# Recognizing an ANTAR domain with a nanobody

A surface of helices and loops that mixes hydrocarbon with charge poses a double problem: a binder must cover the nonpolar groups while leaving each charged group either a partner or access to water. Here that surface belongs to an ANTAR domain-containing protein from Paeniglutamicibacter sulfureus, and the binder is a nanobody. All structures and binding outcomes below are computed predictions, not assay measurements.

Target sequence: MREALASRDVIGQAKGILVERYKLTAAEAFTLLAQASSRSNIKLVNVAGHLANTGNFPSPEPSSASV

Starting nanobody: EVQLVESGGGLVQAGGSLRLSCAASGRTDLIFIVGWFRQAPGKERTFVARIFSGGGSTYYADSVKGRFTISRDNAKNTVYLQMNSLKPEDTAIYYCAALVVTDTGPVIMYWGQGTQVTVSS

Here is the predicted structure of the unmutated complex.
Amino acid sequence: MREALASRDVIGQAKGILVERYKLTAAEAFTLLAQASSRSNIKLVNVAGHLANTGNFPSPEPSSASV
Amino acid sequence: EVQLVESGGGLVQAGGSLRLSCAASGRTDLIFIVGWFRQAPGKERTFVARIFSGGGSTYYADSVKGRFTISRDNAKNTVYLQMNSLKPEDTAIYYCAALVVTDTGPVIMYWGQGTQVTVSS
Repeated sequence: MREALASRDVIGQAKGILVERYKLTAAEAFTLLAQASSRSNIKLVNVAGHLANTGNFPSPEPSSASV
Repeated sequence: EVQLVESGGGLVQAGGSLRLSCAASGRTDLIFIVGWFRQAPGKERTFVARIFSGGGSTYYADSVKGRFTISRDNAKNTVYLQMNSLKPEDTAIYYCAALVVTDTGPVIMYWGQGTQVTVSS
């Protein structure tokens, strides 16, 4: 329950940033987050958290190439 | 990588019409939204209209609703802004922009060079 609510809060924060930055509706902002999540293979809540904390979408290679 | 080239700007009398074009090239398959922004002298760049690449969903600034129509020709990778009932306050440089979700997730906005629209009274 609380983790689901916390995840919803951070996704809401990220959506709000995208609405203001790119003049999106909330639904479009969610779709953008979902596409970024899918293509990066990073969970939606983590993409949203990164955006809310840094202002940027996550990089696929954050600090080291471990492949 | 995406390149955008605007065209169709010019001088027009108030009440007139103009159609702007934004031709996209490169990785156009990655474009999420194409939109138009405008910047009048001494003012900040402001949103005009945008269209989803996938579904044709549109959204307009209140100041242009009912007068401007955004549309897309997928075969030409071109987005149009039909501007009707033009007013002197529509005078600005109009910029096309594309919001791109890259193959690896980062989201990048690409901008065209802009096209001048001048509406005389």

Residues are numbered sequentially along each chain, without an antibody numbering scheme. Each mutant is made from the current lead, the best design so far, which at first is the starting nanobody.

## The helical face around Leu32 and Arg39

Once D103S is made in CDR3, the predicted interaction is about as strong as in the current lead. Aspartate and serine both only graze target Arg39, so the charge seems to contribute little. Elsewhere, binder Phe32 and Ile33 reach target Leu24, and binder Arg50 gains a hydrogen bond to the backbone of target Lys23, but the substitution is not kept.

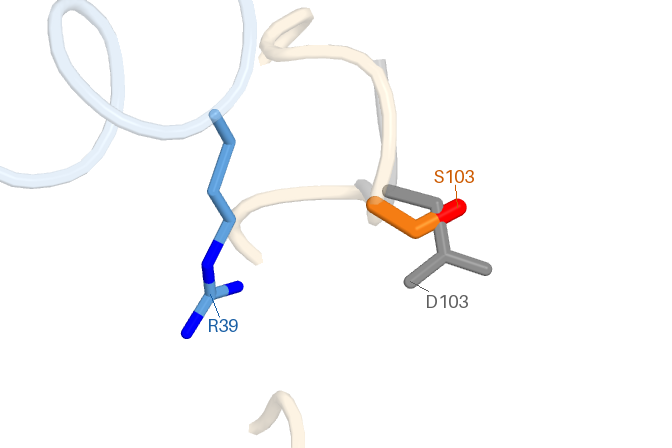
D103S near target Arg39, with the old side chain gray, the new one orange and target residues blue. Each close-up shows one of several predicted models, with close polar atoms joined by dashes; some don't hold up in repeat predictions, and the text doesn't count them.

The modeled complex suggests that L30Y with V101Y loosens binding. Leu30 in CDR1 hardly meets the target, whereas Val101 in CDR3 lies against target Gln35, Ala36 and Arg39 and hydrogen-bonds to Arg39 through the backbone. A tyrosine may overfill the valine's space, but the mutant has no reliable pose to confirm this.

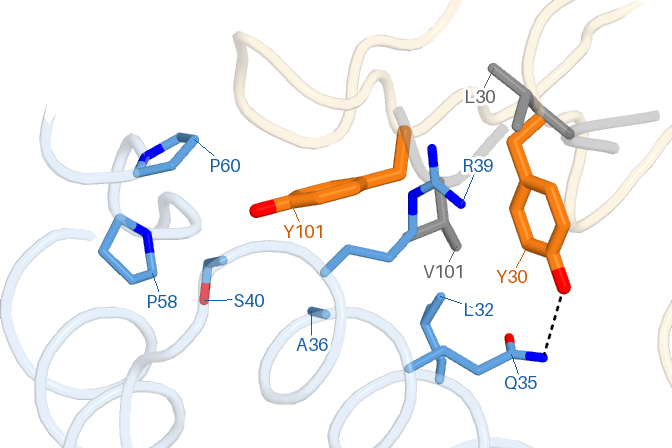
V101Y and L30Y, with target Gln35, Ala36 and Arg39.

Versus the current lead, the combination F32P, L99Y, T104I and P106R is predicted to bind worse. It alters the binder's Phe32, which covers target Thr31, Leu32 and Gln35; its Leu99, which meets target Tyr22 and Leu32; and both CDR3 residues resting on target Pro60. The placement becomes uncertain, and no single substitution can be blamed.

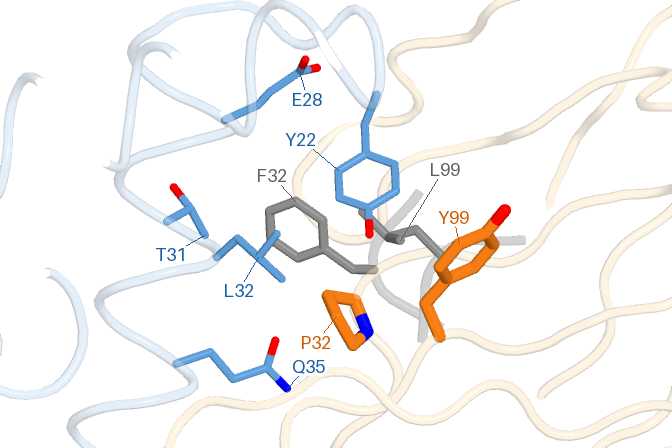
F32P and L99Y, with target Tyr22, Thr31, Leu32 and Gln35.

Once D103Y is made, the predicted interaction is undermined and the pose is in doubt. The aspartate's faint contact with target Arg39 does not explain this. Since serine is tolerated, the ring's bulk is a likelier cause than the lost charge.

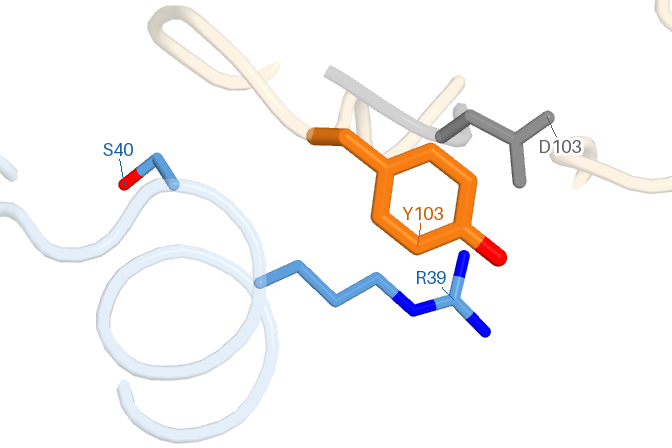
D103Y beside target Arg39 and Ser40.

The modeled complex suggests that F32D greatly loosens binding, leaving no dependable pose. The CDR1 phenyl ring covers target Leu32 and the neighboring Thr31 and Gln35. A carboxylate offers little nonpolar surface and is costly to strip of water, which probably makes it a poor match here.

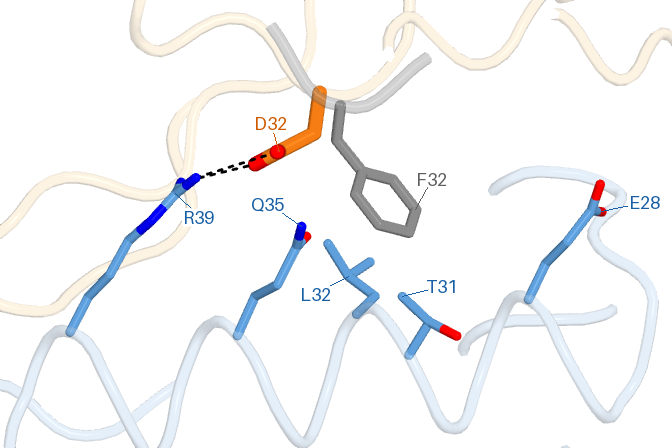
F32D, with target Thr31, Leu32 and Gln35.

Versus the current lead, the set R50K, F52T, V101Y and G105D is predicted to bind far worse. In CDR2, it changes both Arg50, which forms a salt bridge with target Glu28, and Phe52, which lies against that glutamate. In CDR3, it enlarges Val101 and adds charge at Gly105, which skims target Ala36, Arg39, Ser40 and Phe57. No trustworthy pose emerges, and these effects cannot be separated.

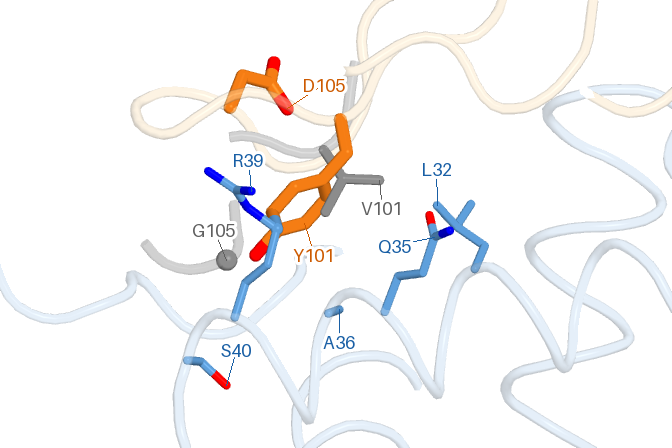
V101Y and G105D, with target Gln35, Ala36, Arg39 and Ser40.

## CDR3 and the loop bearing Phe57

Once T102E and V107M are made, the predicted interaction is weakened and its geometry uncertain. Binder Thr102 only brushes target Arg39, while Val107 sits against target Leu32 and Phe57. The longer, flexible methionine may fit less neatly than valine, though the new glutamate could also be responsible.

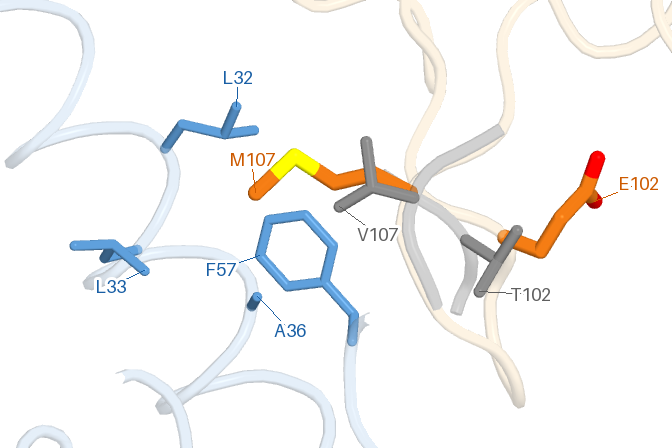
V107M and T102E laid onto the earlier design's pose, with target Leu32, Ala36 and Phe57.

The modeled complex suggests that L30V, T104A, G105A and P106Y together loosen binding. Binder residues 30 and 105 touch the target only lightly, while Thr104 and Pro106 rest on target Pro60. Replacing a glycine and an adjacent proline could reshape CDR3, but without a settled pose this remains conjecture.

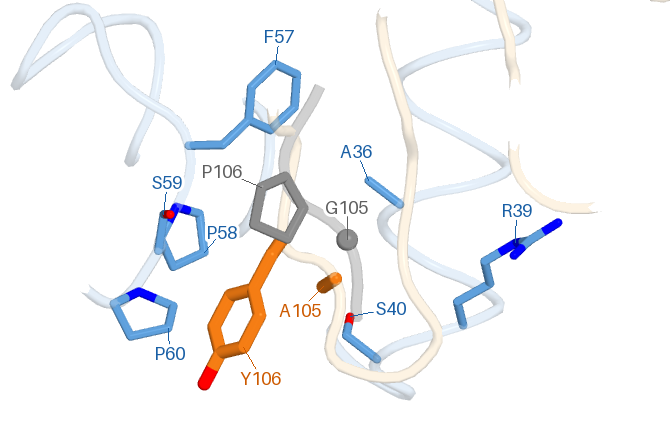
P106Y and G105A, with target Arg39, Phe57 and Pro60.

## CDR2 and the patch around Glu28

Versus the current lead, L30T with F52D is predicted to bind better, and this mutant becomes the lead. Residue 30 still only grazes target Arg39. Asp52 replaces a ring lying against target Glu28 with a like charge, which should be unfavorable and does not explain the gain. New contacts nearby may compensate: binder Ser57 hydrogen-bonds to Glu28, binder Tyr59 leans on target Lys23, and Arg50 hydrogen-bonds to the Lys23 backbone. Neither substitution can be credited alone.

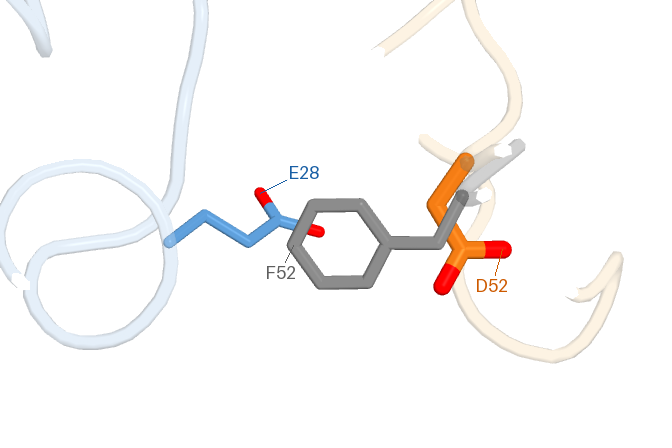
F52D beside target Glu28.

Once R50S is made, the predicted interaction is severely undermined and no clear pose remains. The binder's arginine both pairs with target Glu28 and hydrogen-bonds to the backbone of target Lys23. Serine is uncharged and probably too short for either job.

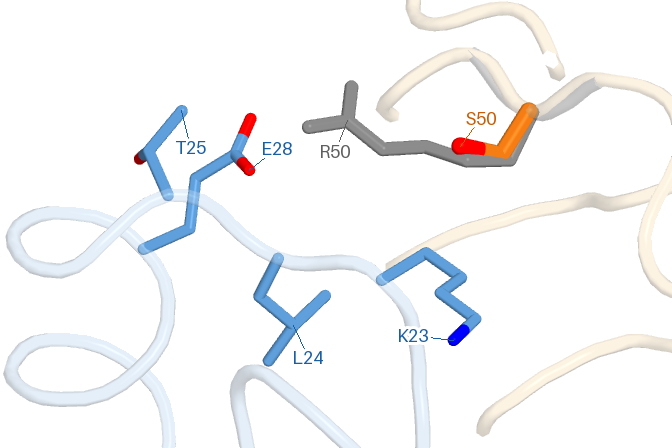
R50S laid onto the earlier design's pose, with target Lys23 and Glu28.

## The Pro60 edge and the Tyr22 side

The modeled complex suggests that P106S tightens binding, and it is carried forward. In the outgoing lead, the CDR3 proline rests on target Ser59 and Pro60; serine instead hydrogen-bonds to Ser59. That bond, or the greater freedom of the backbone, may account for the gain.

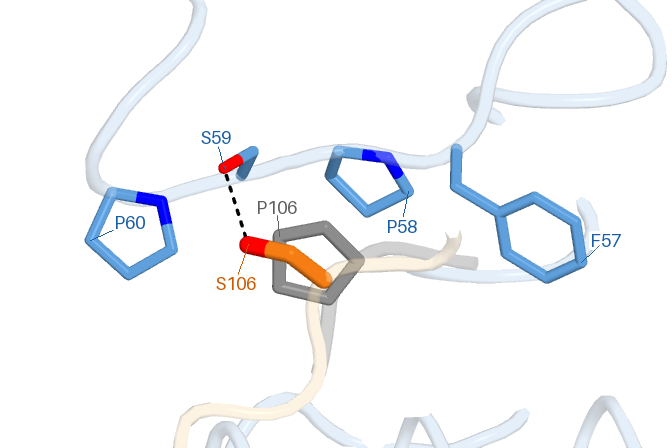
P106S, with target Ser59 and Pro60.

Versus the current lead, the set I33L, D52I, D103S and S106R is predicted to bind better, and all four are kept. Ile52 lies against target Glu28 without the aspartate's repulsion, a plausible but unisolated source of the gain. Arg106 trades the Ser59 hydrogen bond for contact with target Pro60, and Ser103 remains marginal. Leu33 has only slight contact with target Tyr22 and Leu24, where isoleucine sat against Leu24, and binder Val107 loses its contact with target Leu32.

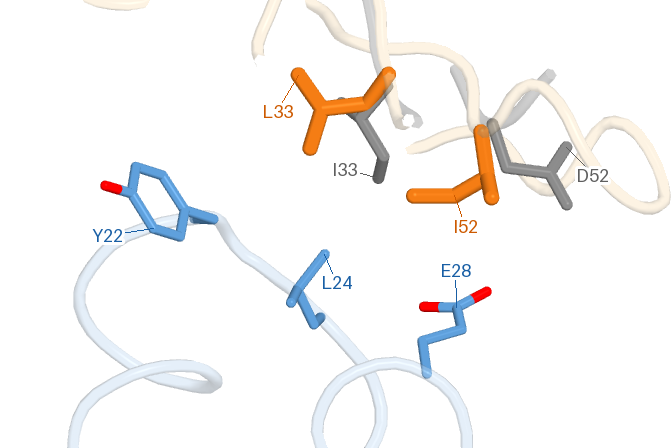
D52I and I33L, with target Tyr22, Leu24 and Glu28.

Once T30V, L33R, R50S and L99S are made, the predicted interaction is sharply weakened and the placement unreliable. R50S, already damaging alone, could suffice by removing the link to target Glu28 and Lys23. The mutant also shortens the leucine that meets target Tyr22, charges a residue near target Leu24 and alters peripheral residue 30.

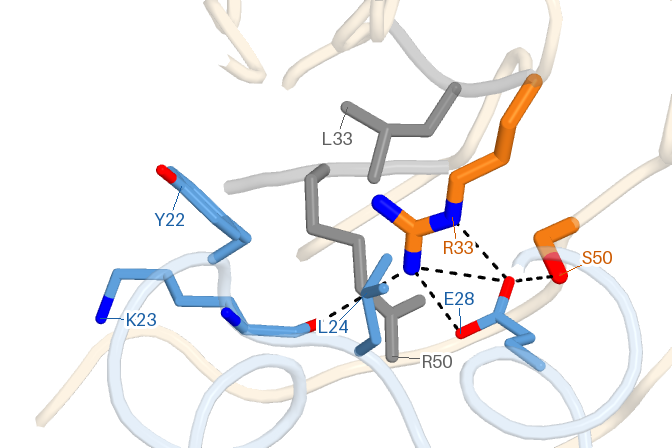
L33R and R50S, with target Tyr22, Lys23, Leu24 and Glu28.

The modeled complex suggests that R50T with S57Y greatly loosens binding. Thr50 makes no consistent contact with the target, and Tyr57 lies against target Thr25 and Glu28 in place of serine's hydrogen bond. Glu28 thus loses its polar partners, and the added ring apparently cannot make up for them.

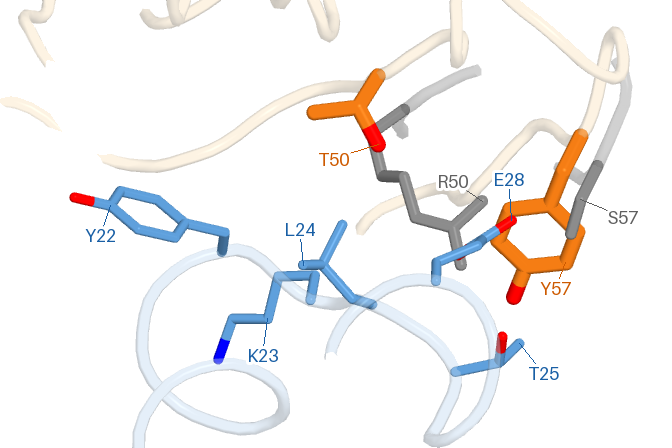
R50T and S57Y, with target Lys23, Thr25 and Glu28.

Versus the current lead, S103D with R106T is predicted to bind about equally well, so the lead stands. Residue 103 still skims target Arg39, and Thr106 only brushes the Pro60 that arginine rests on. Neither the arginine's charge nor its contact appears essential.

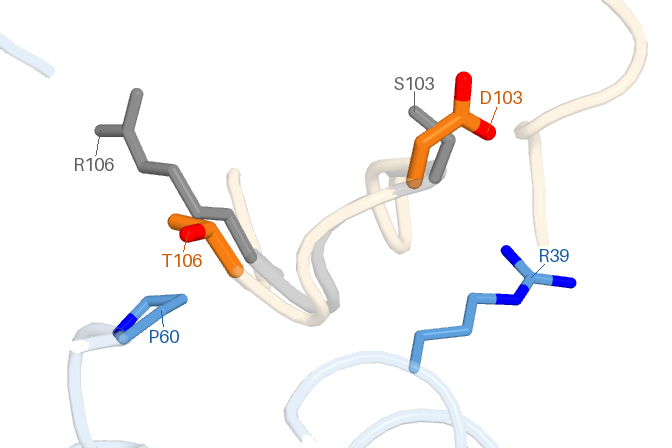
R106T and S103D, with target Arg39 and Pro60.

Once L99F is made, the predicted interaction is strongly undermined, and the substitution is dropped. The CDR3 leucine fits against target Tyr22. Phenylalanine is also nonpolar, so its larger, flat shape is the likely difficulty, although the pose is too uncertain to show a clash.

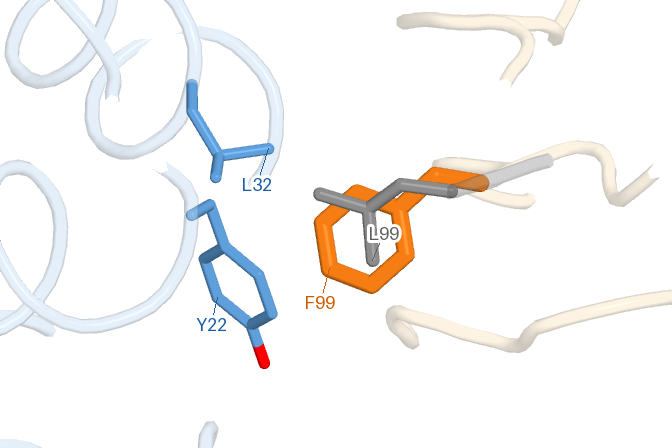
L99F, with target Tyr22 and Leu32.

## The interface as a whole

The best design carries L30T, I33L, F52I, D103S and P106R relative to the start. It is predicted to bind far better than the starting nanobody, and its interface is modeled with confidence.

Final nanobody: EVQLVESGGGLVQAGGSLRLSCAASGRTDTIFLVGWFRQAPGKERTFVARIISGGGSTYYADSVKGRFTISRDNAKNTVYLQMNSLKPEDTAIYYCAALVVTSTGRVIMYWGQGTQVTVSS

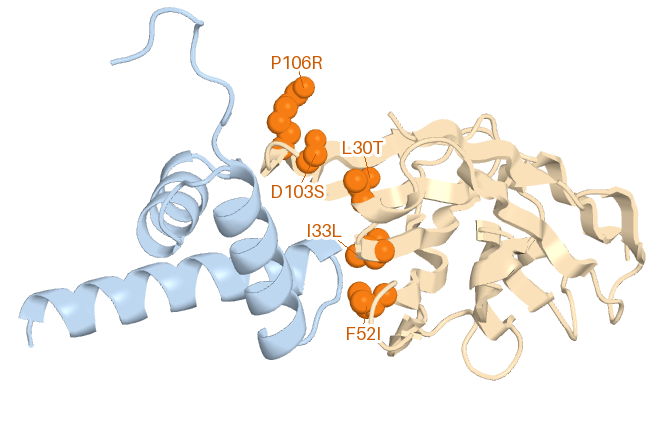
The final complex, with the target pale blue, the binder pale orange and side chains that differ from the start as orange spheres.

The predictions favor a binder with Arg50 reaching both target Glu28 and the Lys23 backbone, an aromatic Phe32 over target Leu24, Thr31, Leu32 and Gln35, and an aliphatic Leu99 against target Tyr22. Single substitutions at each of these positions cause large predicted losses.

The supporting contacts rest on less direct evidence. Nonpolar Ile52 and hydrogen-bonding Ser57 flank target Glu28, binder Phe47 and Tyr59 lie against target Lys23, and Met109 adds to the cover of Tyr22. Compact valines at 101 and 107 meet the target's Gln35–Arg39 stretch and Phe57, respectively. The edge is more permissive: serine, arginine and threonine all appear at 106 in favored designs, and 103 accepts aspartate or serine.

The predictions argue against shortening Arg50, placing an acid at 32, or introducing an aromatic ring at 99 or 103. Tyrosine at 101 is also suspect, though it appears only alongside other substitutions.